# Designing an antibody Fv against a ketosteroid isomerase homolog

Target, a ketosteroid isomerase homolog from Parafilimonas (residues unprefixed): MLMAATVNAAFSQNDDKANVLAVERNVADAFSKHSIPTLLAIFTDDATIITPSGQLITKQQLQHRAQPINGLTLSDMQVKIKGNIAIVTGMQTETGKDASGGPYSLKSYFTDVLERKNGAWLITASQATPVQ

Starting Fv (heavy chain H: and light chain L:, each numbered sequentially): VH: DVQLQESGPSLVKPSQTLSLTCSVTGDSSTSGEWSWIRKFPGNRLEYMGYVLLGGITNYNPSLKSRISITRDTSKNQYYLDLNSVTTEDTATYYCANDYGAYWGQGTLVTVSA VL: DIVLTQSPATLSVTPGNSVSLSCRASQSISRYLHWYQQKSHESPRLLIKYASELESGIPSRFRGRGRGTRFRLSINSVETEDFGMYFCQQGLKLPLTFGGGTKLEIK

Co-folded model of the target and the binder:
Amino acid sequence: MLMAATVNAAFSQNDDKANVLAVERNVADAFSKHSIPTLLAIFTDDATIITPSGQLITKQQLQHRAQPINGLTLSDMQVKIKGNIAIVTGMQTETGKDASGGPYSLKSYFTDVLERKNGAWLITASQATPVQ
Amino acid sequence: DVQLQESGPSLVKPSQTLSLTCSVTGDSSTSGEWSWIRKFPGNRLEYMGYVLLGGITNYNPSLKSRISITRDTSKNQYYLDLNSVTTEDTATYYCANDYGAYWGQGTLVTVSA
Amino acid sequence: DIVLTQSPATLSVTPGNSVSLSCRASQSISRYLHWYQQKSHESPRLLIKYASELESGIPSRFRGRGRGTRFRLSINSVETEDFGMYFCQQGLKLPLTFGGGTKLEIK
């Protein structure tokens, strides 16, 4: 297989912002659909994740979630491209059912750091902080 | 509602490349996962791989470097290319998306001299 | 690869009776087991996701249960439209894999 062309040009930065936003949509979609293989594909092997509850976890620990969330949406995203690193900030809204069966909604600000690997953008660090 | 339709040749000669297109209509533009599955004679299903928004792919290792799945979001289409086919690649090929929620009708591809 | 073994290979039933289909995984897949139905000349149809979550539009006579390596699909009061093939699929580890299927046929 030929490697993807690694040509870096001024026009690639606009494509980079679109691709980085696409990765964030993949995250929201994979969480909402409970797709572990897709989630693992989006993060680098050494990625670190800080959950809204303050847990520091690896991507492999995502495989052991006891209860999936019912929905995850992202909004207000801002993207900064810095060569092979991208920084995304935004708002995420997690929805589901609490212990009593009632609906809940949890808003968090998030920061994701992505790195370009083999022609694709992957998340290498993620942190979400609940909005009070 | 989402509809998927496979298109491409129904007969391919050994050693050639099998190329299929999946056209997606309806409210699926935000789905992150677009996949190909095939069903061999004898009812064995094989997950071939997927492509995500932004180009991330994952392929079944049994297909090694023969497979490529690509996407054209402007056309709402995605593609399967399977190189160097043999008669063992004869199967009904399905496109699917949204983690198996939507499937095409399937297209039988026969690999024969 | 994670092997899914479905049993029985064929299950004959009179409409109105209930059945249970088995899927066993070669290693733990937690709850990441999905069930598909495929009738003759049709595409697979997702019935149950994540062992027990009924897909939208699927009749409540279908019920999934299990965790780890042992899973079952139950159909209460089988209807004539239920005859066909049933496949389990694991969604935890790549490559994603399917079971060999159980054929549900009229007795």

Every structure and binding outcome here is computed, and none is measured.

## Variant 1

What happens with H:Y50F, H:G100F and L:R31K? H:Tyr50 grazes target Pro37, Thr38 and Ala41, H:Gly100 has no consistent contact, and L:Arg31 rests on Pro68.

Prediction: The modelled interaction gets much stronger, and this variant becomes the template. H:Phe50 settles against Ala41, H:Phe100 has no consistent contact either, and L:Lys31 only brushes Pro68. Shedding the hydroxyl may suit Ala41's nonpolar methyl group, but no edit can be credited alone.

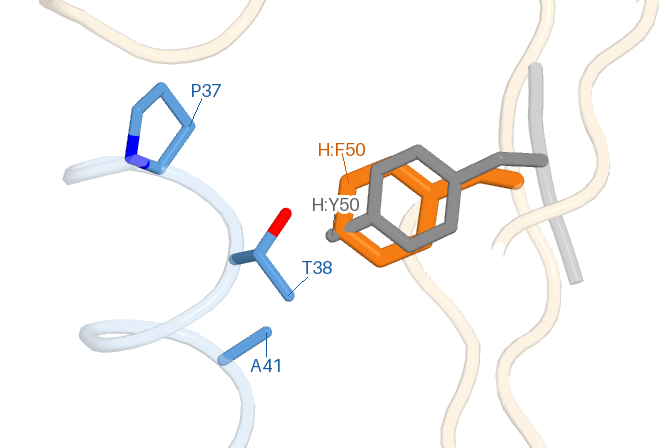
H:Y50F near Pro37, Thr38 and Ala41, with the old side chain gray, the new one orange and target residues blue. Throughout, dashed lines are the polar contacts of just the one model drawn; the text follows the consensus of the predictions, so the two can differ.

## Variant 2

H:Phe50 contacts target Ala41, H:Gly54 skims Asn19 and Ala22, and L:Leu92 lies against Ile36. How do H:F50K, H:G54Y and L:L92Y fare?

Prediction: Binding is greatly reduced in the model, so the template stays. No reliable pose emerges to explain why. A charge beside Ala41 could be costly, as could crowding by either tyrosine.

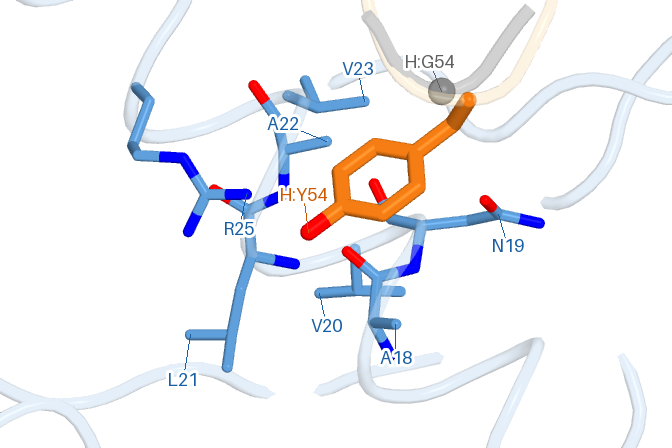
H:G54Y, laid onto the template's pose, near target Asn19, Ala22 and Val23.

## Variant 3

What follows from H:L53I and H:D98F? H:Leu53 touches target Ala22 and hydrogen-bonds through its backbone to Asn26. H:Asp98 forms a salt bridge with Lys33 but sits near the like-charged Asp29.

Prediction: This variant underperforms in silico and is dropped. H:Ile53 keeps the backbone bond but leaves Ala22, while H:Phe98 lies against Lys33. Neighboring H:Tyr99 loses its hold on Asp29 and Thr38. These losses and the missing salt bridge may outweigh any relief from repulsion.

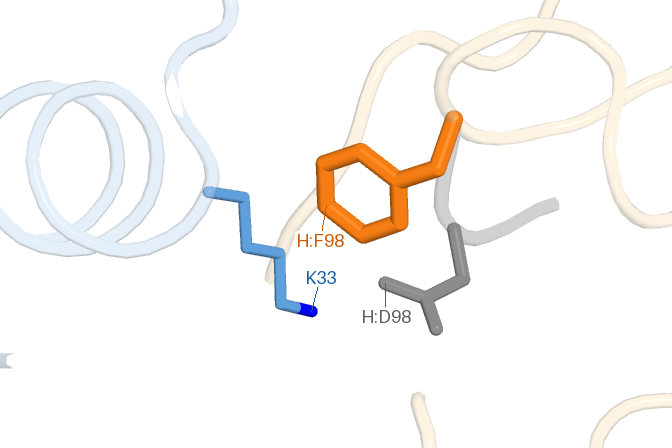
H:D98F beside target Lys33.

## Variant 4

H:Ile56 nestles among target Val23, Ala41, Ile42 and Leu122. H:Tyr99, in CDR-H3, hydrogen-bonds to Asp29 and also contacts Lys33, Ser35 and Thr38. What do H:I56F and H:Y99W do?

Prediction: Computed affinity is much lower, and the template stands. The pose shifts, with H:Phe56 on Ala41 and Ala120, and H:Trp99 bonding to Thr38 instead of Asp29. The larger side chains may not fit the original arrangement.

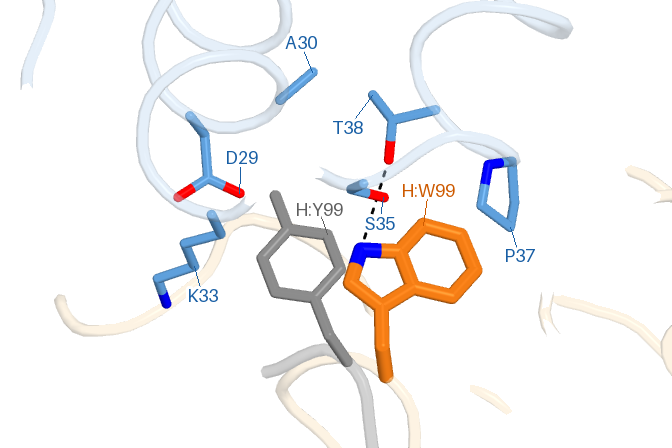
H:Y99W among target Asp29, Lys33, Ser35, Pro37 and Thr38.

## Variant 5

How does the design respond to H:G32Y and L:L92T? H:Gly32, in CDR-H1, only grazes target Asn26 and Asp29, while L:Leu92, in CDR-L3, contacts Ile36.

Prediction: The variant outperforms the template in silico and replaces it. H:Tyr32 lies across Arg25, Asn26 and Asp29, and H:Tyr99 gains a hydrogen bond to Asn26, although H:Ser31 and H:Leu53 lose hydrogen bonds. L:Thr92 makes only light contact. The new ring plausibly helps by covering more of the helix, though the edits are not separated.

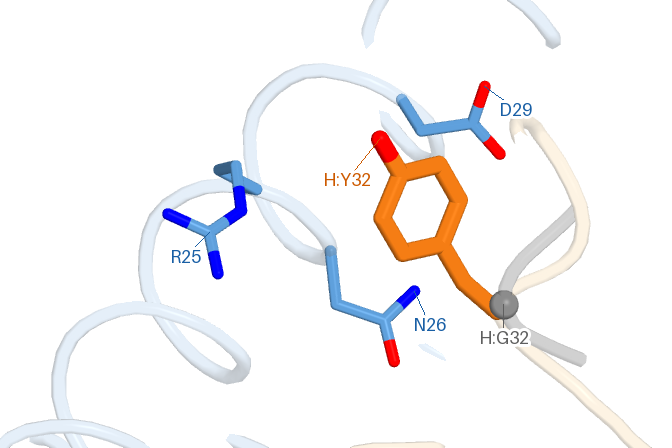
H:G32Y beside target Arg25, Asn26 and Asp29.

## Variant 6

L:Thr92 brushes target Ile36, Pro37, Leu40 and Gln63, and L:Lys93 has no regular partner. What comes of L:T92I and L:K93N?

Prediction: Modelled binding is improved, and both edits enter the template. L:Ile92 presses against Gln63 and hydrogen-bonds to it through the backbone, while L:Tyr32 gives up its Gln63 contact. L:Asn93 skims Pro37, Leu40 and Gln63. Together the edits may seat the loop better on this partly nonpolar patch.

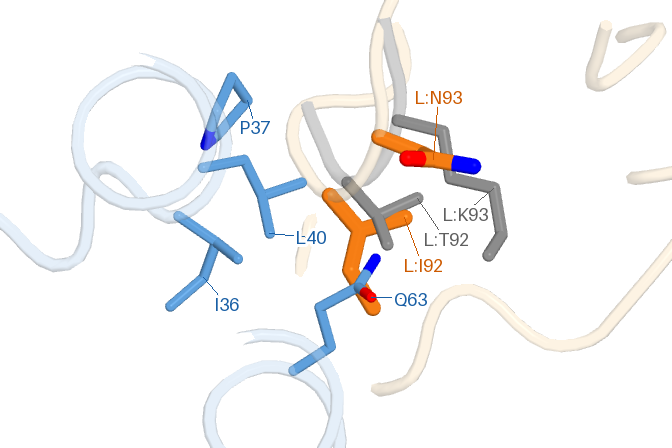
L:T92I and L:K93N near target Ile36, Pro37, Leu40 and Gln63.

## Variant 7

What is the effect of H:L52S, H:G54E and H:D98F? H:Leu52 sits against target Asn26, Thr38 and Ile42, H:Gly54 grazes Asn19, Ala22 and Val23, and H:Asp98 pairs with Lys33.

Prediction: The modelled interaction gets far weaker, and no edit is kept. The pose is too uncertain to read. Shrinking the leucine and removing the salt bridge are both plausible costs.

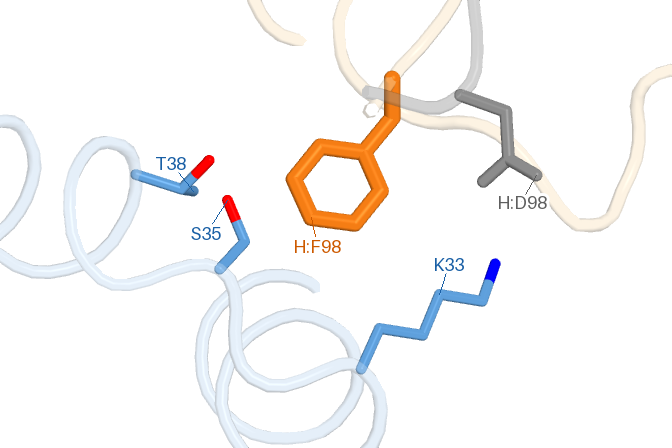
H:D98F, laid onto the template's pose, near target Lys33, Ser35 and Thr38.

## Variant 8

H:Gly54 skims the target helix around Ala22, H:Tyr99 hydrogen-bonds to Asn26 and Asp29, and L:Lys31 brushes His34 and Pro68. Where do H:G54L, H:Y99S and L:K31L lead?

Prediction: Expected affinity is far lower, leaving the template in place. There is no dependable pose to inspect. Serine is probably too short to replace tyrosine's bonds and broad contact, though the other edits may contribute.

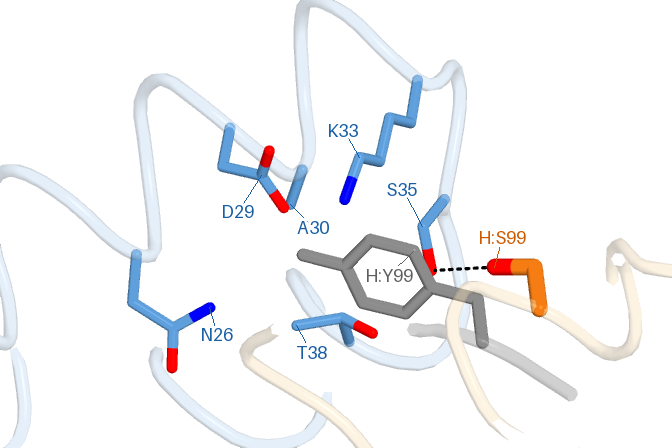
H:Y99S near target Asn26, Asp29, Lys33, Ser35 and Thr38.

## Variant 9

What about H:Y99N and L:Y32I? H:Tyr99 spans target Asn26, Asp29, Lys33, Ser35 and Thr38, and L:Tyr32 leans on Ile36.

Prediction: The pair underperforms badly in silico and is discarded. L:Ile32 still meets Ile36, but H:Asn99 merely grazes Ser35 and Pro37, and the H:Asp98 salt bridge disappears. A small amide apparently cannot fill the ring's place.

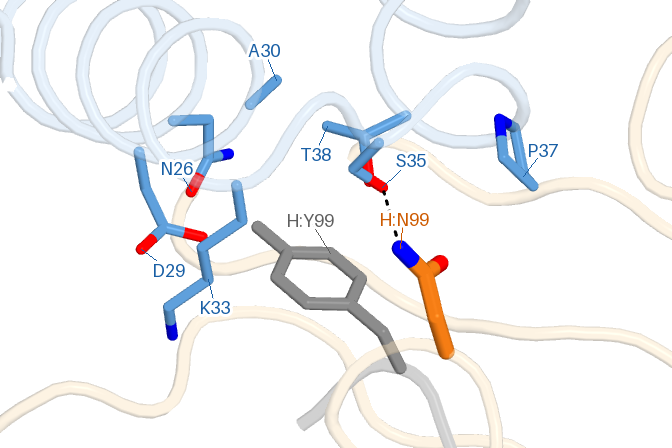
H:Y99N near target Asn26, Asp29, Lys33, Ser35 and Pro37.

## Variant 10

In CDR-H2, H:Gly55 lightly touches target Ala120, and H:Ile56 contacts Ala41, Ile42 and Leu122. How do H:G55A and H:I56F compare?

Prediction: Computed binding is reduced, so the template is retained. H:Ala55 has no lasting contact, while H:Phe56 keeps isoleucine's partners and adds Ala120. However, H:Phe50 leaves Ala41, and H:Tyr32 and H:Tyr99 lose contacts with Asn26. Extra bulk here may disturb the fit elsewhere.

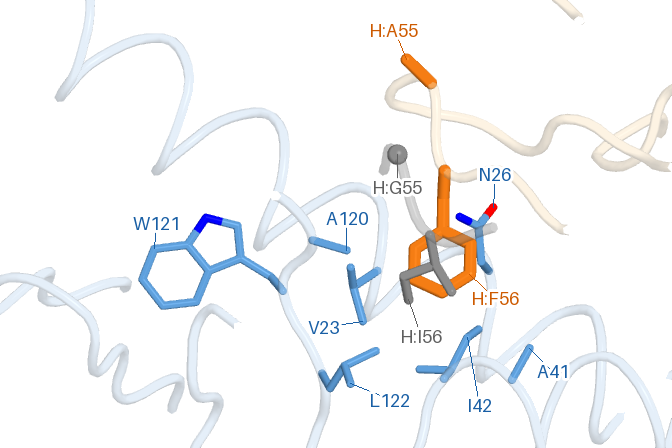
H:G55A and H:I56F near target Ala41, Ile42, Ala120 and Leu122.

## Variant 11

What changes with H:L52N and H:Y99Q? H:Leu52 covers target Asn26, Thr38 and Ile42, while H:Tyr99 bonds to Asn26 and Asp29.

Prediction: The modelled interaction gets much weaker, and neither edit carries forward. In a shifted pose, H:Asn52 hydrogen-bonds to Asn26, and H:Gln99 retains only Lys33. The new polar bond seems a poor trade for the surface that leucine and tyrosine cover.

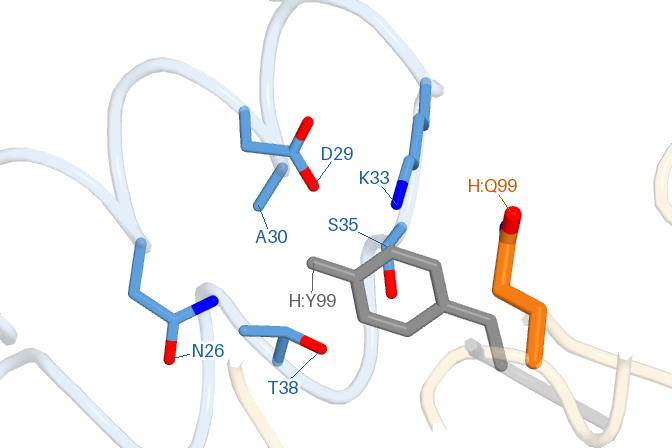
H:Y99Q near target Asn26, Asp29, Lys33 and Thr38.

## Variant 12

H:Ile56 rests on target Ala41, Ile42 and Leu122, and L:Ile92 bonds through its backbone to Gln63. What results from H:I56M and L:I92P?

Prediction: Binding is sharply reduced in silico, and the template holds. H:Met56 trades Ile42 for Ala120, while L:Pro92 loses the Gln63 bond and touches the target only faintly. Proline lacks a backbone NH and constrains the loop, which may explain part of the loss.

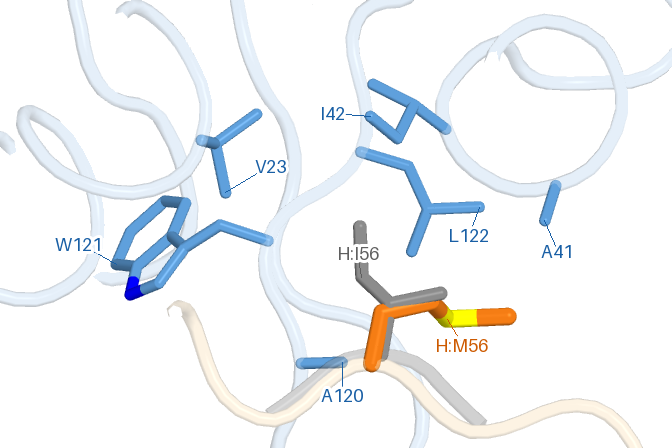
H:I56M near target Ala41, Ile42, Ala120 and Leu122.

## Variant 13

How do H:L52M and H:G55M perform? H:Leu52 contacts target Asn26, Thr38 and Ile42, and H:Gly55 grazes Ala120.

Prediction: Modelled affinity is much lower, so both edits are dropped. Each methionine keeps its predecessor's partners, and the contacts do not explain the result.

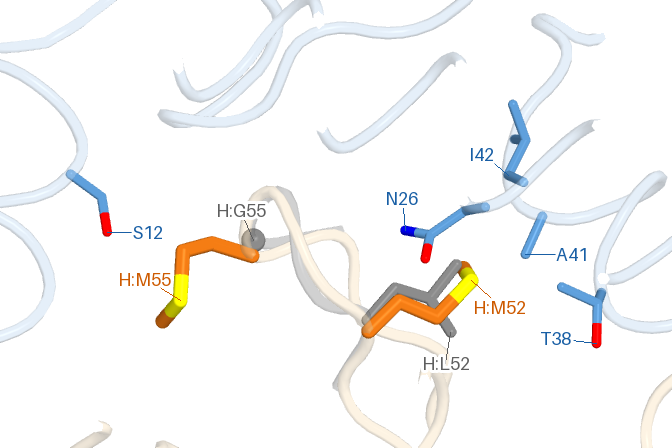
H:L52M and H:G55M near target Asn26, Thr38, Ala41 and Ile42.

## Variant 14

H:Gly54 skims target Asn19, Ala22 and Val23, while L:Leu96 lies on Pro37. What do H:G54F and L:L96F bring?

Prediction: This variant greatly underperforms in silico and is set aside. H:Phe54 contacts glycine's neighbors more fully, and L:Phe96 keeps Pro37. Yet H:Ile56 leaves Ile42, and H:Tyr99 loses its Asn26 bond and its packing against Asp29. The added rings may displace more valuable contacts.

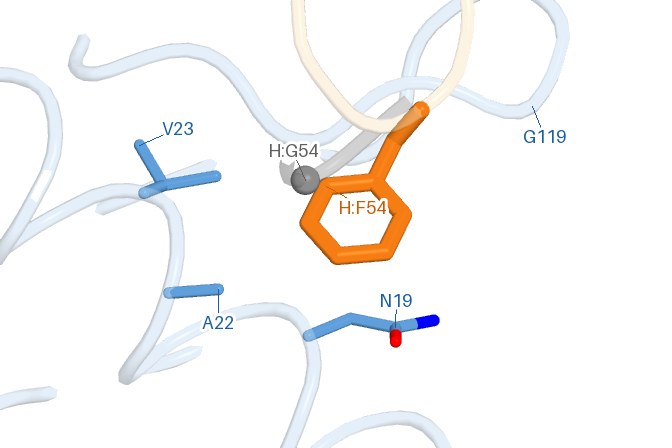
H:G54F near target Asn19, Ala22, Val23 and Gly119.

## What this target wants

The best design is variant 6, with predicted binding greatly improved over the start. It carries H:G32Y, H:Y50F, H:G100F, L:R31K, L:L92I and L:K93N.

Final sequence: VH: DVQLQESGPSLVKPSQTLSLTCSVTGDSSTSYEWSWIRKFPGNRLEYMGFVLLGGITNYNPSLKSRISITRDTSKNQYYLDLNSVTTEDTATYYCANDYFAYWGQGTLVTVSA VL: DIVLTQSPATLSVTPGNSVSLSCRASQSISKYLHWYQQKSHESPRLLIKYASELESGIPSRFRGRGRGTRFRLSINSVETEDFGMYFCQQGINLPLTFGGGTKLEIK

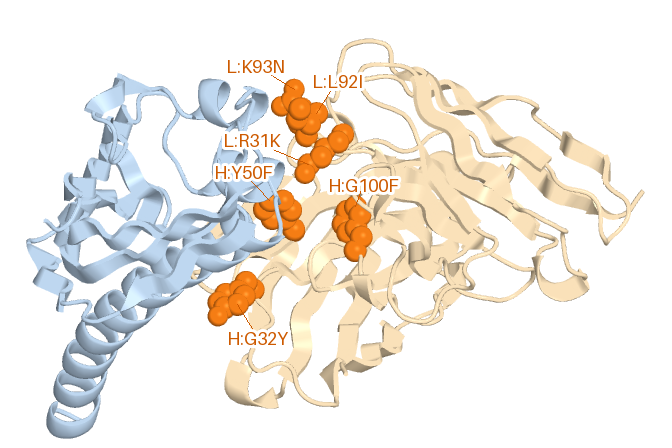
The final complex, with the target pale blue, the binder pale orange and side chains that differ from the start as orange spheres.

The predictions favor tyrosines along the target's Arg25 to Lys33 stretch: H:Tyr32 for coverage and H:Tyr99 for packing and hydrogen bonds to Asn26 and Asp29, with acidic H:Asp98 pairing with Lys33. Around Ala41, Ile42 and Leu122, they favor nonpolar H:Phe50 and branched H:Leu52 and H:Ile56. In the light chain, L:Ile92 meets Gln63, L:Leu94 and L:Leu96 cover Pro37, and aromatic L:Tyr32 and L:Tyr50 contact Ile36 and His34, respectively.

Because edits come in groups, lessons about single positions remain inferences. The predictions disfavor replacing H:Tyr99, H:Asp98, H:Leu52 or H:Ile56, enlarging H:Gly54 or H:Gly55, and exchanging L:Ile92 for proline. They favor added contact that leaves the central interactions intact.